The starting design is a 118-residue nanobody modeled against thioredoxin-like protein 4B.

Target sequence: MSYFLSKLSCKKDIDDAIKTVAEKVLVLRFGRDEDSVCLQLDEILSKTAHDLSNMASVYLVDVETAPVYTRYFDISFIPSTVFFFNGQHMKVDYGSPDHTKFVGSFKTKQDFMDLIEVIYRGAMRGKLIVRSPIDPRNIPKYDLLSPDHTKFVGSFKTKQDFMDLIEVIYRGAMRGKLIVRSPIDPRNIPKYDLLYHGI

Starting nanobody: EVQLVESGGGLVQPGGSLRLSCTASGMISIILFMGWYRQAPGNQRELAATITGRGSPYYADSVKGRFTISRDKNTVYLQMNSLKPEDTAVYYCHLDAIPATSDNGNYWGQGTQVTVSS

This is the structural model for those sequences.
Amino acid sequence: MSYFLSKLSCKKDIDDAIKTVAEKVLVLRFGRDEDSVCLQLDEILSKTAHDLSNMASVYLVDVETAPVYTRYFDISFIPSTVFFFNGQHMKVDYGSPDHTKFVGSFKTKQDFMDLIEVIYRGAMRGKLIVRSPIDPRNIPKYDLLSPDHTKFVGSFKTKQDFMDLIEVIYRGAMRGKLIVRSPIDPRNIPKYDLLYHGI
Amino acid sequence: EVQLVESGGGLVQPGGSLRLSCTASGMISIILFMGWYRQAPGNQRELAATITGRGSPYYADSVKGRFTISRDKNTVYLQMNSLKPEDTAVYYCHLDAIPATSDNGNYWGQGTQVTVSS
Repeated sequence: MSYFLSKLSCKKDIDDAIKTVAEKVLVLRFGRDEDSVCLQLDEILSKTAHDLSNMASVYLVDVETAPVYTRYFDISFIPSTVFFFNGQHMKVDYGSPDHTKFVGSFKTKQDFMDLIEVIYRGAMRGKLIVRSPIDPRNIPKYDLLSPDHTKFVGSFKTKQDFMDLIEVIYRGAMRGKLIVRSPIDPRNIPKYDLLYHGI
Repeated sequence: EVQLVESGGGLVQPGGSLRLSCTASGMISIILFMGWYRQAPGNQRELAATITGRGSPYYADSVKGRFTISRDKNTVYLQMNSLKPEDTAVYYCHLDAIPATSDNGNYWGQGTQVTVSS
């Protein structure tokens, strides 16, 4: 059964979602509604939202409407999906060099549901980073040579841009085992410091 | 309420250095970025440098290589080296945050004067 997805239209709406969504994974999909990979992802999000409603709240964000967050998360490729739990940014190690966002779509709706369950269970145990349960071979590659699908912030128009993305994927797999530190280290920061520093 | 306290401005000779600091106080949930804008007389306020809450710096072309921005918790620093007369301006601290209250999360300091002249 498909589910209508809500959009967040400005910085204030995103701020409010981060502050008010409690005891669920807040899922923010940054992208564009007309982008072909975003359409594929949004279909998966729509088909799973009802089944995940006890664990997650899913919102769409256009990359142009909240440039503060696009810059804060360093969003260079769409779709990019960011996760929060109780106002805390959740990181996901899926073999990438950057754990602050999940780049791309999913091969199956079950892959997305499995990821959300791992994030939810990790967050309920106080973790700020989780490992993706998705086989890296099952993460769809975006066609970087398509002109209409490379227009996100102007990033992917060259062979070098494509090679840079592949290098990021390989470096992430090597660094994923070494990246235990977030900008907010729970061992060294009181709970209220996490709120003030927000990472 | 969130407040920004700036310091470190002053008069310096060309080629000299200054270090600005700005501390944010109050109830802040997430710092999205902190930074420095500057306004010379007769000009519009322009970005000089900014840093995200995650530590990623950005510099205007006019200061790149000479200025270094850094952040430690709620305090942002601007190390300004090789200062030129065209760097003369009022420097304003800027914070974009998710505040604990329901206001808009954008905050400005009162400004600190930097003057570069012999």

Residues are numbered sequentially along each chain, without an antibody numbering scheme. Nothing here is measured: structures and binding effects alike are computed predictions.

The nanobody sits across two helical stretches of the target. From CDR1, Leu32 rests on target Val68, Tyr69 and Tyr72, and Phe33 on Val68. From CDR2, Arg54 lies against Tyr72 and hydrogen-bonds to its backbone. In CDR3, Asp96 forms a salt bridge with target Lys11, Ile98 nestles among Asp15, Ile18, Lys19 and Tyr69, and backbone groups bond to Lys11 and Lys19. Each variant is compared with the parent, the best design up to that point.

## N104D in CDR3

N104D appears beneficial to predicted binding. Asn104 only grazes target Lys11 and Asp15, whereas Asp104, in a shifted pose, hydrogen-bonds to Lys11 through its backbone. A negative charge plausibly suits this lysine-rich helix, although no new salt bridge is seen. The variant becomes the parent.

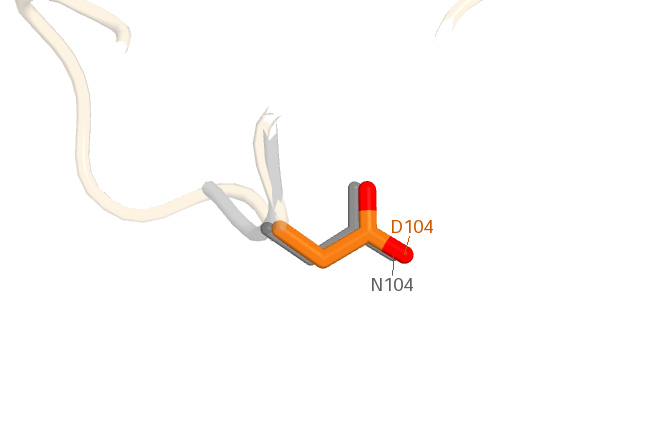
N104D with the old binder laid onto the new pose, the old side chain gray and the new orange; target residues, blue in the close-ups, are too distant to appear here. In every panel, a dashed line is a polar contact in that particular model; some don't hold up in repeat predictions, and the text doesn't count them.

## R54Y in CDR2

The R54Y variant is predicted to bind about as well as the parent. Tyr54 still lies against target Tyr72 but lacks arginine's hydrogen bond to that backbone. The pose moves, and binder Asp96 stops packing against Lys11. Contact between aromatic rings may offset these losses. Arg54 stays.

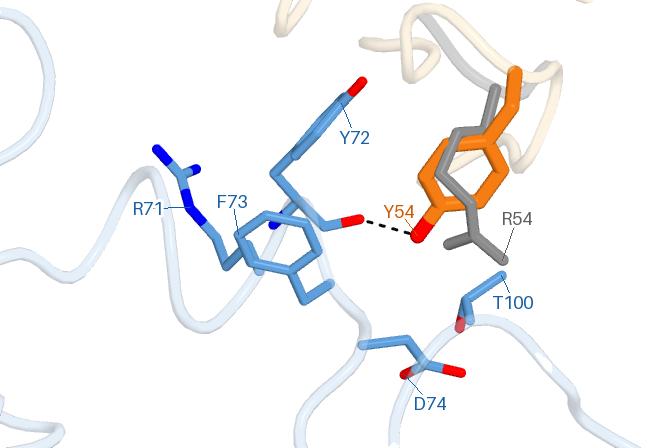
R54Y with target Arg71, Tyr72, Phe73, Asp74 and Thr100.

## Y58W in CDR2

The modeled complex suggests that Y58W leaves binding essentially unchanged. Although the pose shifts, neither tyrosine nor tryptophan touches the target consistently, so the larger ring probably has nothing to bury itself against. The parent keeps Tyr58.

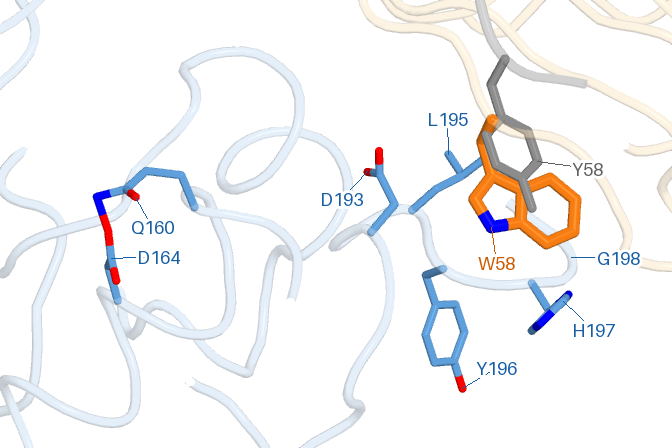
Y58W with target residues including Gln160, Asp164, Leu195 and Tyr196.

## G105W in CDR3

With G105W, predicted binding is sharply diminished. Gly105 just brushes target Lys11, and the tryptophan variant has no reliable placement on the target. Glycine takes little room and permits unusual backbone angles, so a bulky side chain may crowd or reshape the loop. Gly105 is retained.

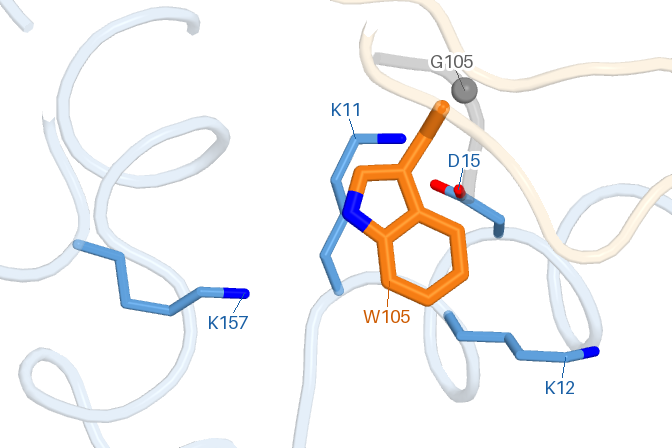
G105W laid onto the parent's pose, with target Lys11, Lys12, Asp15 and Lys157.

## L32G in CDR1

L32G appears severely detrimental to modeled binding. Leu32 bridges target Val68, Tyr69 and Tyr72, and with glycine the binder finds no dependable pose. Removing the side chain presumably leaves this hydrophobic patch unfilled and makes CDR1 more flexible. The parent is unchanged.

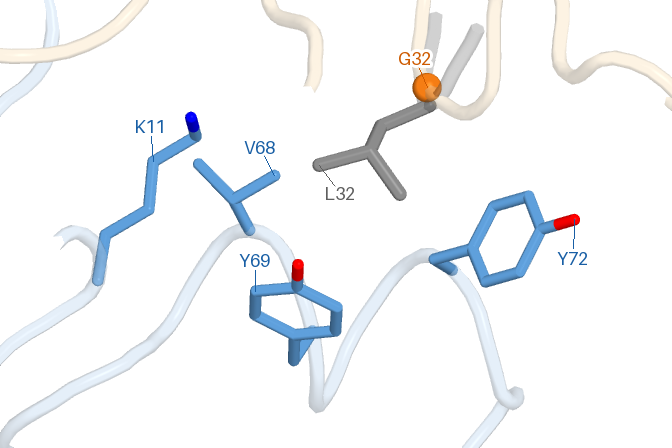
L32G laid onto the parent's pose, with target Lys11, Val68, Tyr69 and Tyr72.

## I98H in CDR3

The I98H variant is expected to bind less avidly than the parent. Ile98 fits against target Ile18, Tyr69, Asp15 and Lys19, while the histidine variant cannot be placed with confidence. A flat, polar ring is probably a poor match for a site suited to a branched hydrocarbon. Ile98 remains.

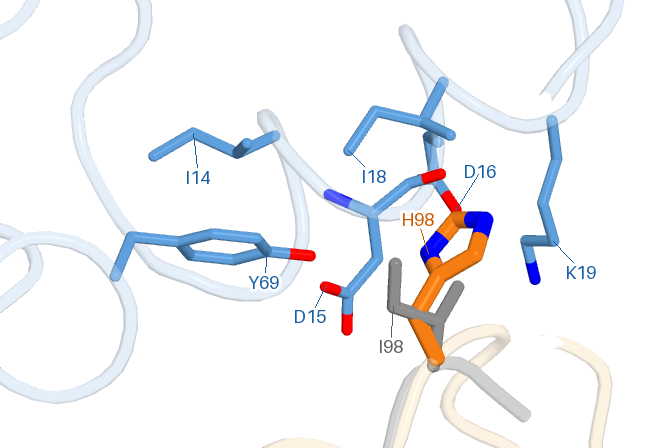
I98H laid onto the parent's pose, with target residues including Asp15, Ile18, Lys19 and Tyr69.

## S29R in CDR1

The model suggests that S29R tightens binding. Ser29 has no lasting contact with the target, but Arg29 reaches target Lys19 as the pose adjusts. Both side chains are positive, so the gain may come from packing along their long carbon segments, or from the adjusted pose. S29R joins N104D in the parent.

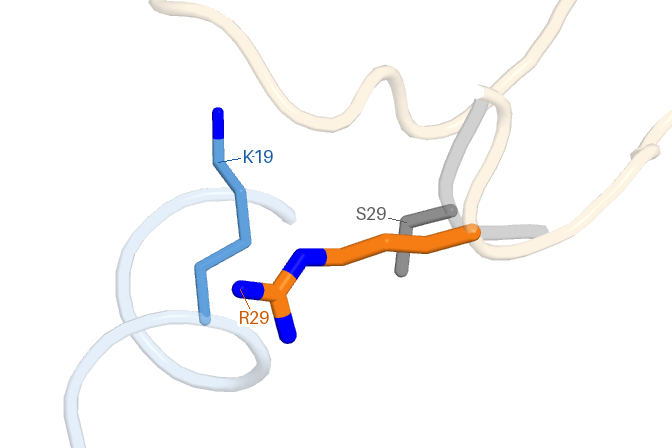
S29R with target Lys19.

## L32I in CDR1

For L32I, computed binding falls steeply. Leucine's contacts with target Val68, Tyr69 and Tyr72 give way to an uncertain pose. Isoleucine has the same size and similar hydrophobicity but branches closer to the backbone, which suggests that shape matters here. Leu32 is kept.

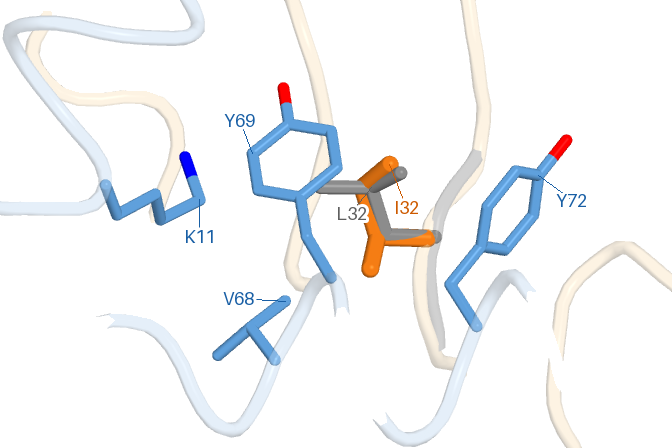
L32I laid onto the parent's pose, with target Lys11, Val68, Tyr69 and Tyr72.

## F33M in CDR1

F33M appears highly beneficial to predicted binding. In the current parent, Phe33 touches target Val68, Arg71 and Tyr72, whereas Met33 touches only Val68. However, the pose shifts and CDR2 engages Arg71: Thr50 hydrogen-bonds to it, Thr52 packs against it, and Ser56 adds a backbone hydrogen bond.

The slimmer, flexible methionine may make room for this arrangement, showing how a residue can give up contacts while the interface gains them. F33M is carried forward with S29R and N104D.

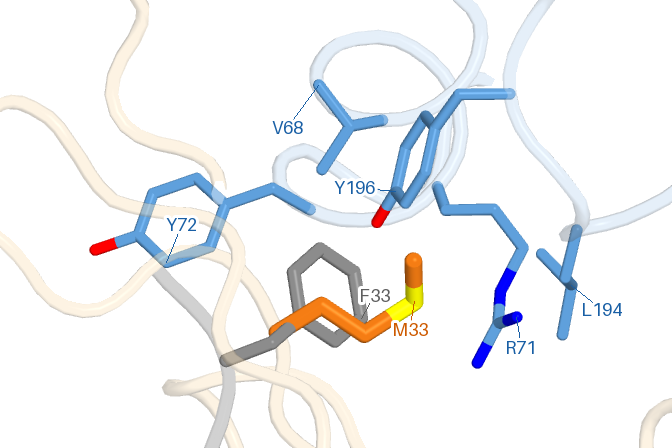
F33M with target Val68, Arg71, Tyr72, Leu194 and Tyr196.

## L32V in CDR1

The L32V variant is predicted to bind more weakly than the parent. Valine still meets target Val68, Tyr69 and Tyr72, but binder Ile30 loses Tyr72, and the backbone bonds from Ser102 to Lys12 and Asp104 to Lys11 disappear. The shorter side chain may seat the neighboring loops less well. The substitution is dropped.

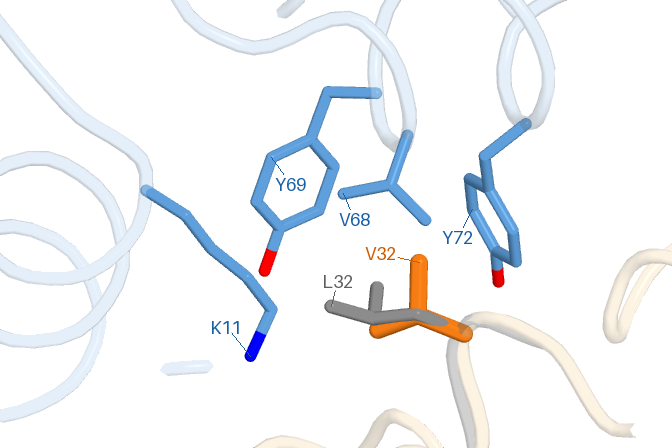
L32V with the old binder laid onto the new pose, beside target Lys11, Val68, Tyr69 and Tyr72.

## P99R in CDR3

The modeled complex indicates that P99R greatly loosens binding. Pro99 hydrogen-bonds through its backbone to target Lys19, which Arg99 scarcely reaches. Backbone bonds from Ala97 to Lys11 and Ser102 to Lys12 also vanish. Proline's rigidity likely holds the loop in register, and an added positive charge may be repelled by these lysines. Pro99 stays.

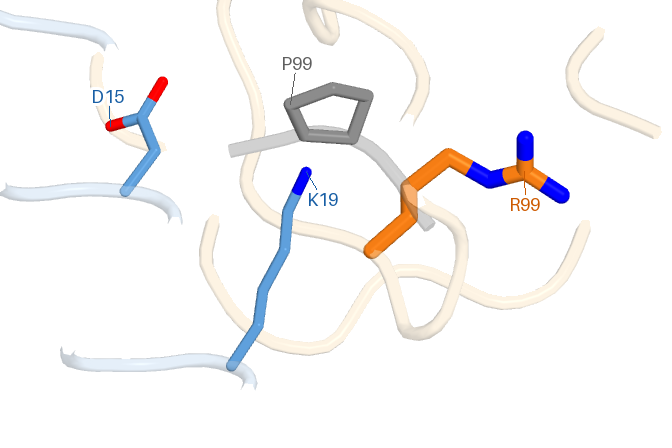
P99R with target Asp15 and Lys19.

## I30W in CDR1

With I30W, predicted binding is preserved. Ile30 rests on target Tyr72; tryptophan keeps that contact, adds a hydrogen bond to it, and extends to Phe84 and His89. The contacts do not explain why this brings no clear gain. The parent retains Ile30.

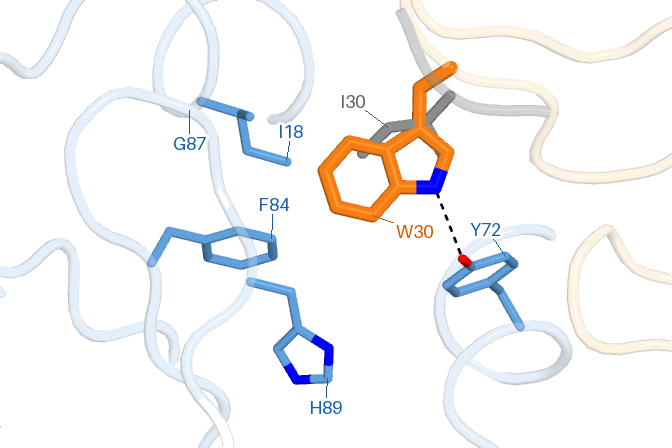
I30W with target Ile18, Tyr72, Phe84, Gly87 and His89.

## P57D in CDR2

P57D appears inconsequential for modeled binding. Pro57 only skims target Arg71, and Asp57 does likewise while also grazing Met163. Aspartate could in principle pair with arginine, but no salt bridge forms, perhaps because the position is too peripheral. Pro57 is left in place.

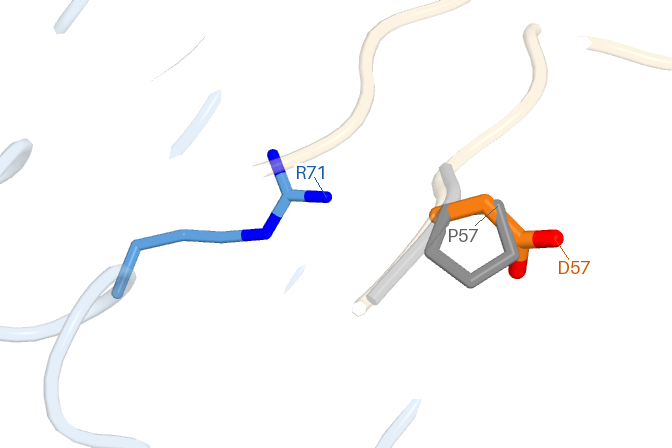
P57D with the old binder laid onto the new pose, beside target Arg71.

## L32F in CDR1

The L32F variant is expected to bind far less avidly than the parent. Where leucine sits on target Val68, Tyr69 and Tyr72, phenylalanine yields no trustworthy pose. Its rigid ring is probably too large for the space. With glycine, valine and isoleucine also faring poorly, the site seems to select leucine's particular shape, and Leu32 remains.

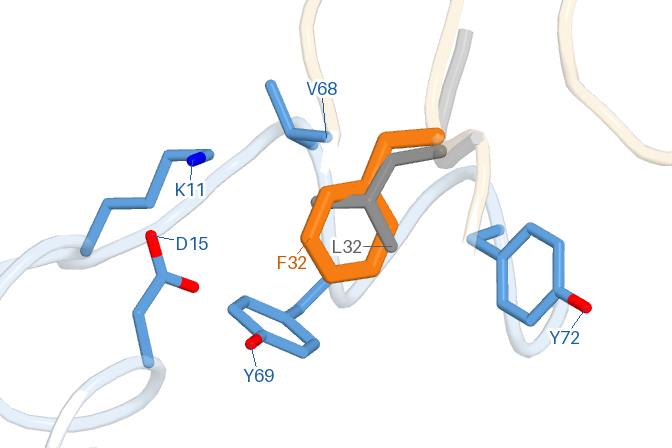
L32F with target Lys11, Asp15, Val68, Tyr69 and Tyr72.

## G105L in CDR3

The model suggests that G105L weakens binding. Glycine's faint contact with target Lys11 is replaced by leucine packing on Lys12. The pose moves, however, and three binder residues lose backbone bonds: Thr101 to Lys19, Ser102 to Lys12 and Asp104 to Lys11. As with tryptophan, a large side chain seems to disturb the loop. Gly105 is kept.

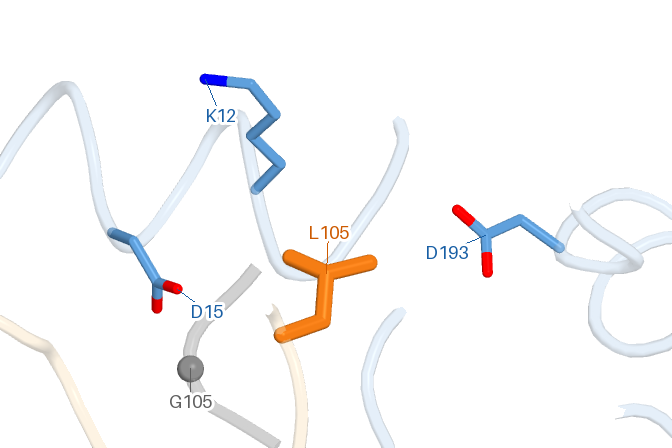
G105L with the old binder laid onto the new pose, beside target Lys12, Asp15 and Asp193.

## T52V in CDR2

For T52V, predicted binding is diminished. Threonine and valine both pack against target Arg71 and Tyr72, so the contacts leave the loss unexplained. The swap replaces a hydroxyl with a methyl, and the polar group may better suit the loop or the nearby arginine. Thr52 stays.

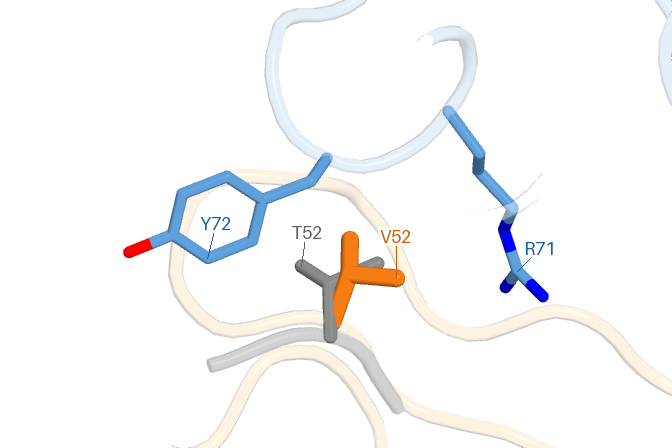
T52V with the old binder laid onto the new pose, beside target Arg71 and Tyr72.

## The resulting design

The best design overall is S29R+F33M+N104D. It has a confidently modeled interface and is predicted to bind far better than the starting nanobody.

Final nanobody: EVQLVESGGGLVQPGGSLRLSCTASGMIRIILMMGWYRQAPGNQRELAATITGRGSPYYADSVKGRFTISRDKNTVYLQMNSLKPEDTAVYYCHLDAIPATSDDGNYWGQGTQVTVSS

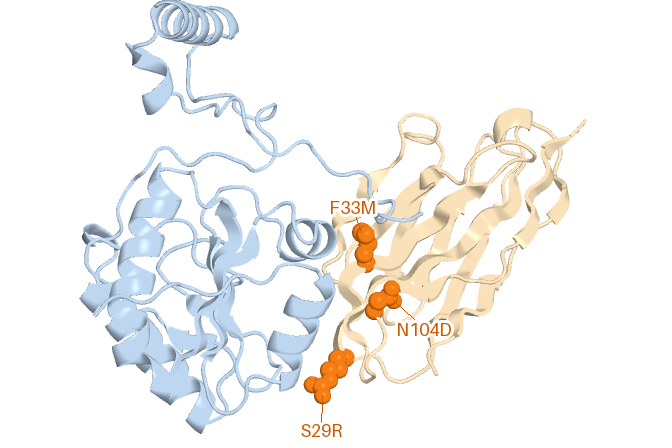
The whole final complex, with the target pale blue, the binder pale orange and the side chains that differ from the start as orange spheres.

## What this target wants

On the target's Val68, Tyr69 and Tyr72 patch, the predictions favor leucine at binder position 32, ahead of smaller, larger or differently branched replacements. Beside it, they favor flexible Met33 over phenylalanine, with Thr50, Thr52 and Ser56 gathered around target Arg71.

Along the lysine-rich helix, they favor hydrophobic Ile98, long Arg29 reaching Lys19, and acidic Asp104, with Asp96 keeping its salt bridge to Lys11. CDR3 meets target Lys11, Lys12 and Lys19 largely through backbone hydrogen bonds, which rigid Pro99 and small Gly105 seem to support.

The predictions argue against bulk at binder position 105, histidine at 98, arginine at 99 and valine at 52. Positions 30, 54, 57 and 58 each tolerate the one substitution tried, without clear gain. Overall, the models favor a close hydrophobic fit and an intact hydrogen-bond network over simply adding side-chain contacts.